Student: A tyrosine sits amid the strands of the site on our target, a sulfurtransferase TusA family protein from Gammaproteobacteria. The binder is a nanobody.

The target is: MTAPTTVDARGLLCPMPVIRVQDKARGLSSGSRLELLATDAGVHVDVPAWCRVHGHVVKACYEQDGEISMLIELGGALPGNNP

The starting nanobody is: QVQLVESGGGVVQPGRSLRLSCAASGSTSLIYRMGWYRQAPGKQRELVASIFIGSGRTNYADSVKGRFTISRDNSKNTMYLQMNSLKPEDTAVYYCYADDGDGDGIYYDYEDGYWGQGTQVTVSS

Tutor: That tyrosine is target Y62, numbering each chain sequentially rather than by antibody convention. All the structures and binding effects here are computed, and only experiments could confirm them.

Student: Is the F52Y, I53R mutant a gain or a loss for binding?

Tutor: A large predicted loss. In CDR2, F52 lies against target E35, Y62 and S69, and I53 against target M1 and A3. The mutant cannot be placed reliably, and neither mutation can be singled out.

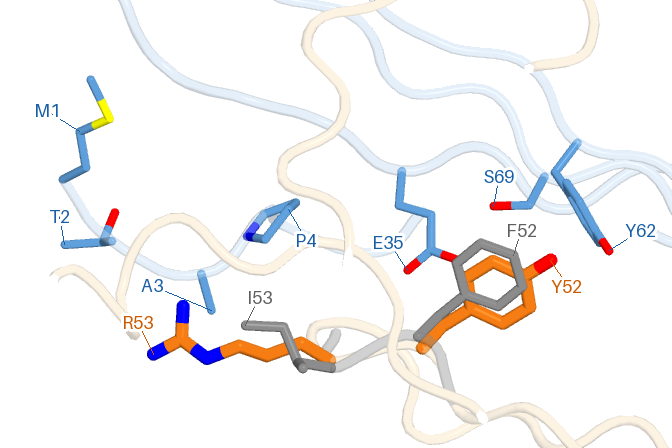
F52Y and I53R near target M1, A3, E35, Y62 and S69, with old side chains gray, new ones orange and target residues blue. In every panel, a dashed line is a polar contact in that particular model; the description keeps to bonds found in a majority of the models.

Student: Will T28I, Y32Q and D102W let the binder engage more strongly?

Tutor: No, far less strongly, by prediction, with no dependable pose. T28 was marginal, but D102 formed a salt bridge with target K59, and Y32, in CDR1, nestled among target E35, A60, Y62 and L71. Glutamine may fill that space poorly.

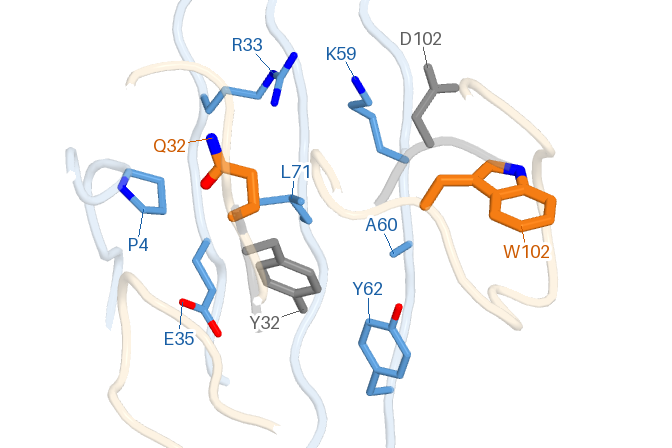
Y32Q and D102W with target E35, K59, A60, Y62 and L71.

Student: Choose one label for R57I: beneficial, detrimental or neutral.

Tutor: Beneficial, as modelled. This CDR2 arginine paired with target E67 but sat near the positive target R10. Isoleucine rests on target L37 instead. Less repulsion and a hydrophobic contact probably outweigh the lost salt bridge. R57I is kept, since each mutant is built on and compared with the best design so far.

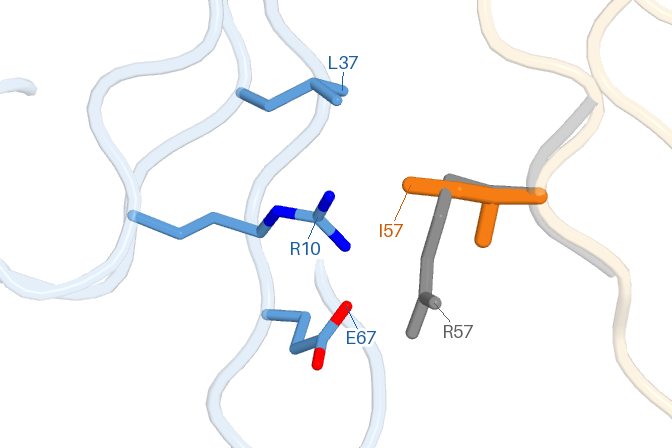
R57I among target R10, L37 and E67.

Student: Is adding I57V and N59W a gain or a loss?

Tutor: A predicted gain, and both carry forward. Valine still meets target L37. N59 only grazed target Q64, whereas tryptophan covers target Y62 to Q64 and E67 to S69, hydrogen-bonding to E67. That broad surface plausibly helps, though the mutations came together.

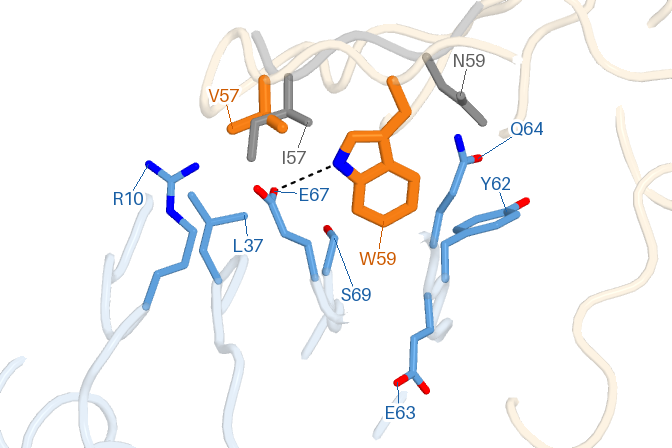
N59W and I57V with target L37, Y62, Q64 and E67.

Student: Will L30W, Y32F and F52H strengthen engagement?

Tutor: No, it is expected to weaken greatly. Position 30 loses its backbone hydrogen bond to target R33, and position 32 its bonds to target S69. H52 bonds to target E35, but the binder shifts and its W59 leaves target Y62.

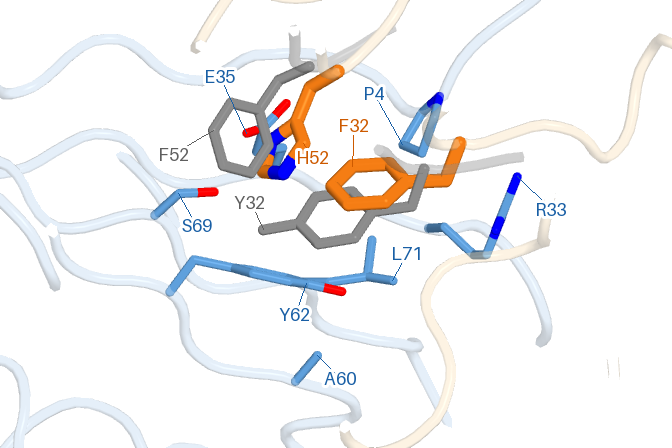
Y32F and F52H with target E35, Y62, S69 and L71.

Student: Which label fits L30P with F52D?

Tutor: Strongly detrimental, in the prediction. Proline touches target R33 without the former backbone bond. D52 gives up target Y62 and S69 and puts a negative charge beside target E35, which probably repels it.

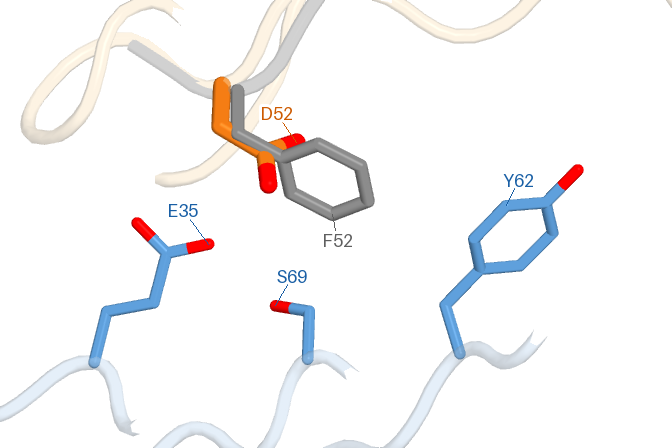
F52D beside target E35, Y62 and S69.

Student: Gain or loss for Y32F, G101S and D104W?

Tutor: A large computed loss. In CDR3, S101 and W104 pick up target K59 and target V57 respectively. However, F32 lacks the hydroxyl that bonded to target S69, the binder moves, and its L30 loses the bond to target R33.

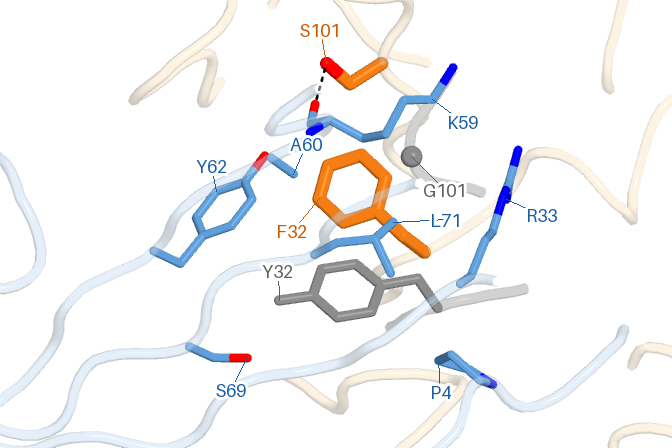
Y32F and G101S with target K59, A60, Y62 and S69.

Student: Will G54K, S55R and G105N make the binder hold more tightly?

Tutor: No, predicted binding is much weaker, with no reliable placement. Little S55 fitted against target T6 and L37 and hydrogen-bonded to T6 and E35, while both glycines hardly touched the target. Long side chains may crowd this CDR2 turn.

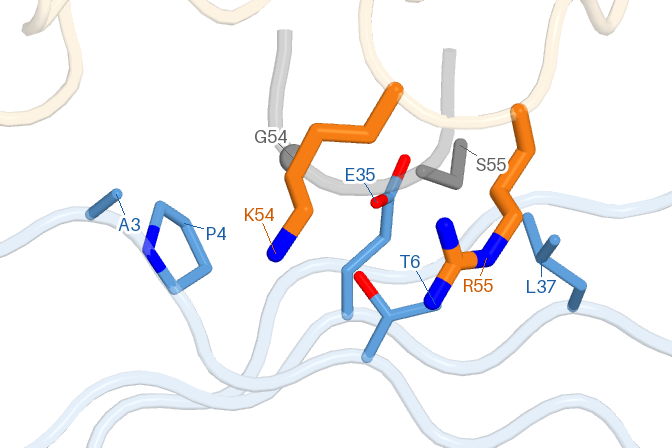
S55R and G54K near target P4, T6, E35 and L37.

Student: How would you label Y32F alone?

Tutor: Strongly detrimental, as computed. The ring still meets target A60, Y62 and L71 and gains P4, but the bonds to target S69 vanish, as does binder W59's bond to target E67. In this design, those losses seem costly.

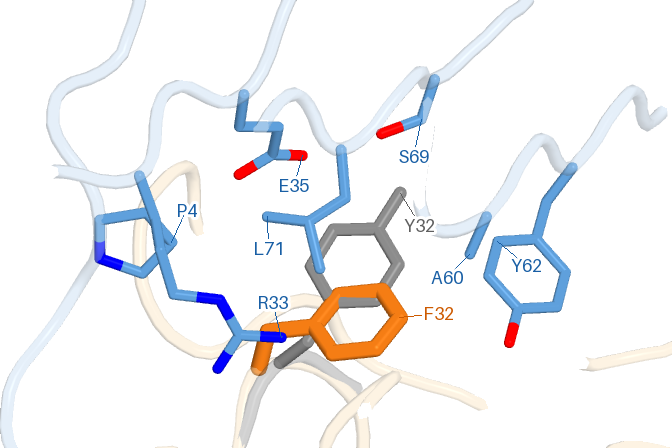
Y32F among target P4, A60, Y62, S69 and L71.

Student: Are Y32N, W59N and D99L together a gain or a loss?

Tutor: A large predicted loss, leaving no trustworthy pose. Two broad rings go, along with D99's hydrogen bond. All three original residues touched target Y62, so its surroundings are probably stripped.

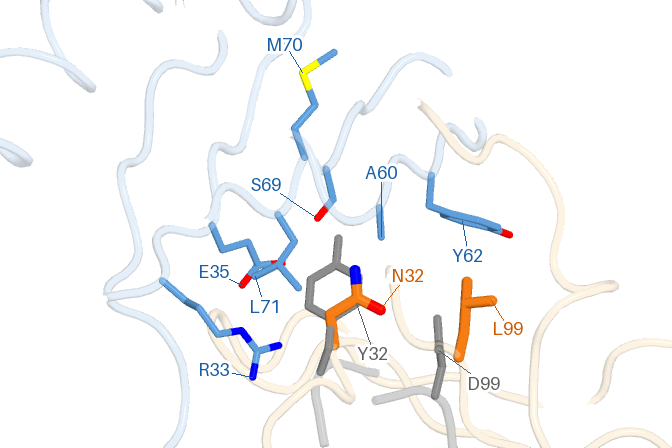
Y32N and D99L with target E35, A60, Y62 and L71.

Student: Will F52N and Y97D let the binder engage the target more strongly?

Tutor: No, much less strongly in the model. N52 hydrogen-bonds to target E35 and S69 but leaves target Y62, as does binder W59, and position 97 loses its faint contact there. The new polar bonds apparently cannot replace the packing.

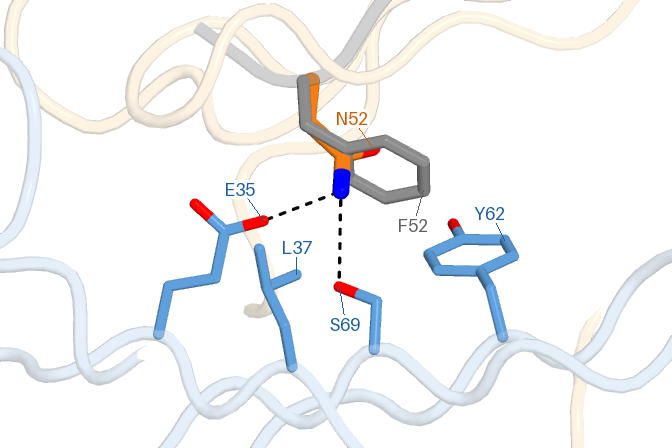
F52N with target E35, L37, Y62 and S69.

Student: What is your label for L30E, F52W and Y108W?

Tutor: Strongly detrimental, by prediction. E30 gains a salt bridge with target R33, and W52 reaches target M70 and L71. But binder Y32 loses target E35 and Y62, perhaps crowded out, and position 108 lets go of target A60 and C61.

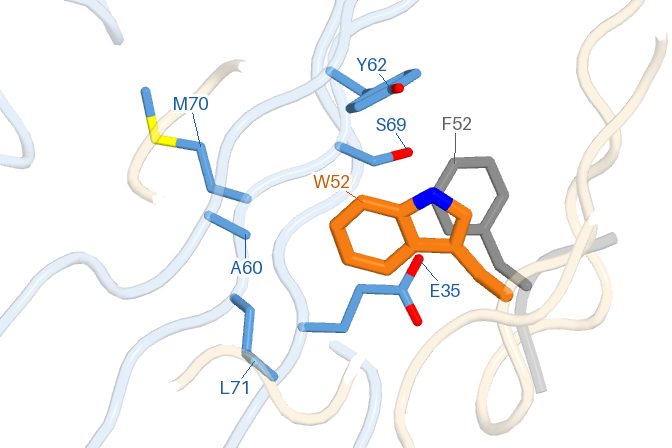
F52W with target E35, Y62, S69, M70 and L71.

Student: Is W59N with D104P a gain or a loss?

Tutor: A predicted loss. Asparagine retains only target Q64 from the tryptophan's wide footprint, and binder Y60 loses its backbone bond there. D104 merely brushed target V58, so the missing ring is the likelier cause, though proline could alter CDR3.

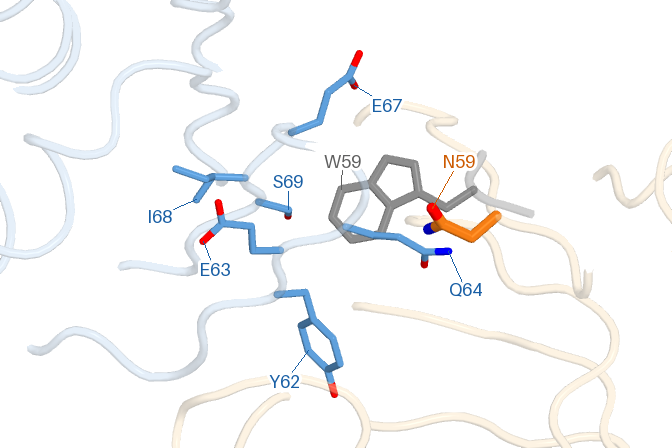
W59N with target Y62, Q64, E67 and S69.

Student: Will Y32F, I106R and E111L make the binder engage more strongly?

Tutor: Yes, more strongly, by prediction, and all three are kept. F32 again loses the bonds to target S69 and reaches target P4, while binder S29 gains a backbone bond with target T2. Neither CDR3 position touches the target steadily, so the contacts don't explain why this combination improves when Y32F alone does not.

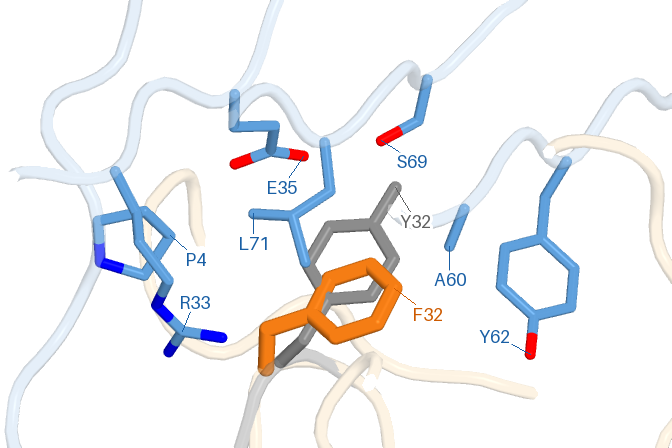
Y32F with target P4, A60, Y62, S69 and L71.

Student: Which label suits V57I with W59N?

Tutor: Strongly detrimental, as modelled. I57 still meets target L37, but N59 only skims target Q64 and the binder shifts. Losing the broad ring again seems the likelier cause.

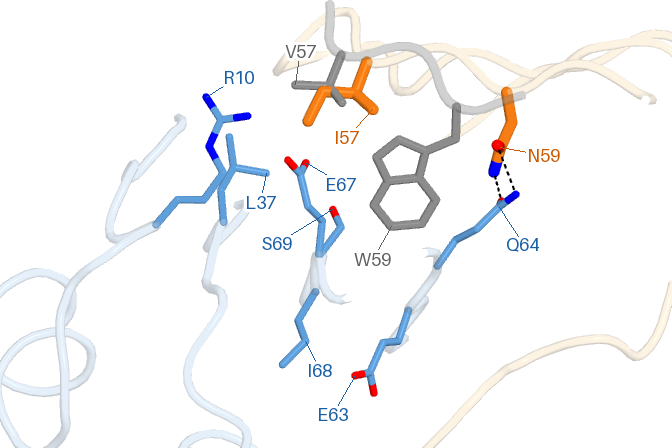
W59N and V57I with target L37, Q64, E67 and S69.

Student: Gain or loss for F52Y, Y107R and L111K?

Tutor: A large computed loss. Position 107 gives up target P48 and V58, a hydrophobic patch that probably suits arginine poorly. The pose moves, and binder Y52 and W59 both miss target Y62. K111 makes no lasting contact.

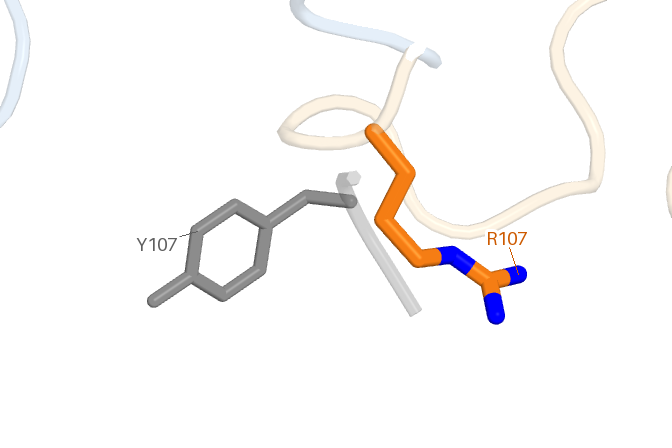
Y107R, with the old binder laid onto the new pose and no target residue close enough to draw.

Student: Will the D99N mutant bind more strongly?

Tutor: No, it is expected to bind much less strongly. D99, in CDR3, touches and hydrogen-bonds to target Y62, while the similarly sized asparagine holds no steady contact. The charged carboxylate is probably the better acceptor for that hydroxyl.

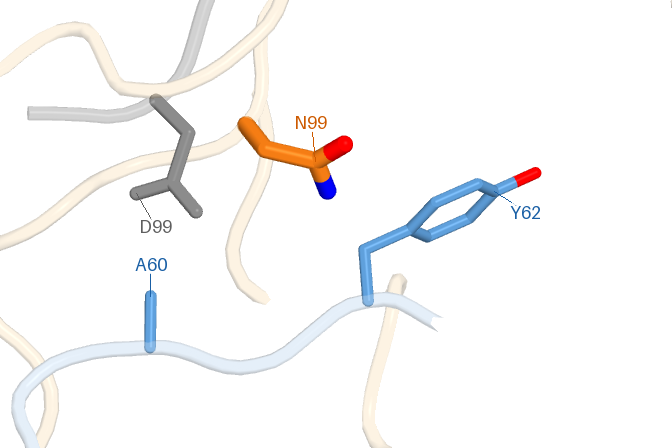
D99N near target A60 and Y62.

Student: And your label for F32S?

Tutor: Strongly detrimental, by prediction, with no dependable pose. Serine is probably too small and polar to fill the space among target P4, A60, Y62 and L71.

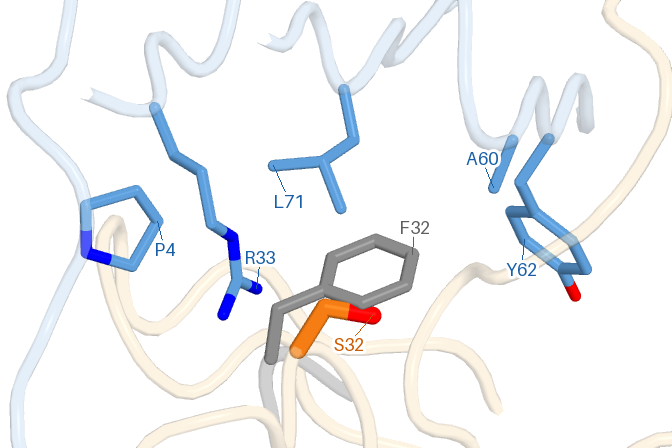
F32S among target P4, A60, Y62 and L71.

Student: Which design is best overall?

Tutor: The one carrying Y32F, R57V, N59W, I106R and E111L, predicted to bind far better than the start, with a confidently modelled interface. Its sequence is: QVQLVESGGGVVQPGRSLRLSCAASGSTSLIFRMGWYRQAPGKQRELVASIFIGSGVTWYADSVKGRFTISRDNSKNTMYLQMNSLKPEDTAVYYCYADDGDGDGRYYDYLDGYWGQGTQVTVSS

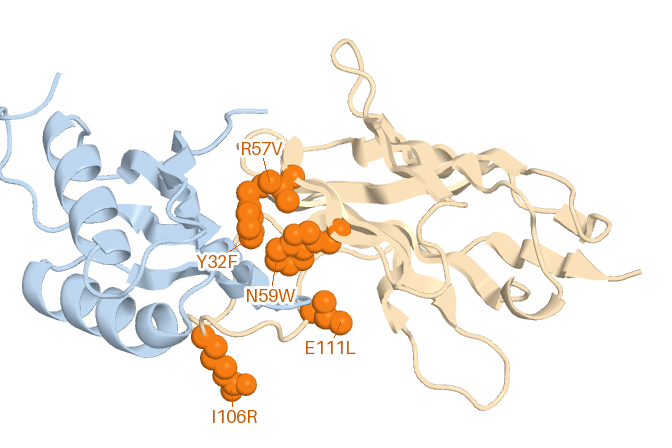
The final complex, target pale blue and binder pale orange, with side chains that differ from the start as orange spheres.

Student: What does this target want from a binder?

Tutor: The predictions favor surrounding target Y62 with an aromatic ring at binder position 32, phenylalanine at 52, tryptophan at 59 and aspartate at 99. They also favor a branched hydrophobic residue at 57 against target L37, and probably a small serine at 55. The evidence for 52, 55 and 59 comes only from combined mutations, and whether 32 can shed its hydroxyl depends on the rest of the binder. The predictions disfavor shrinking those rings, neutralizing D99, and placing like charges beside target R10 or E35.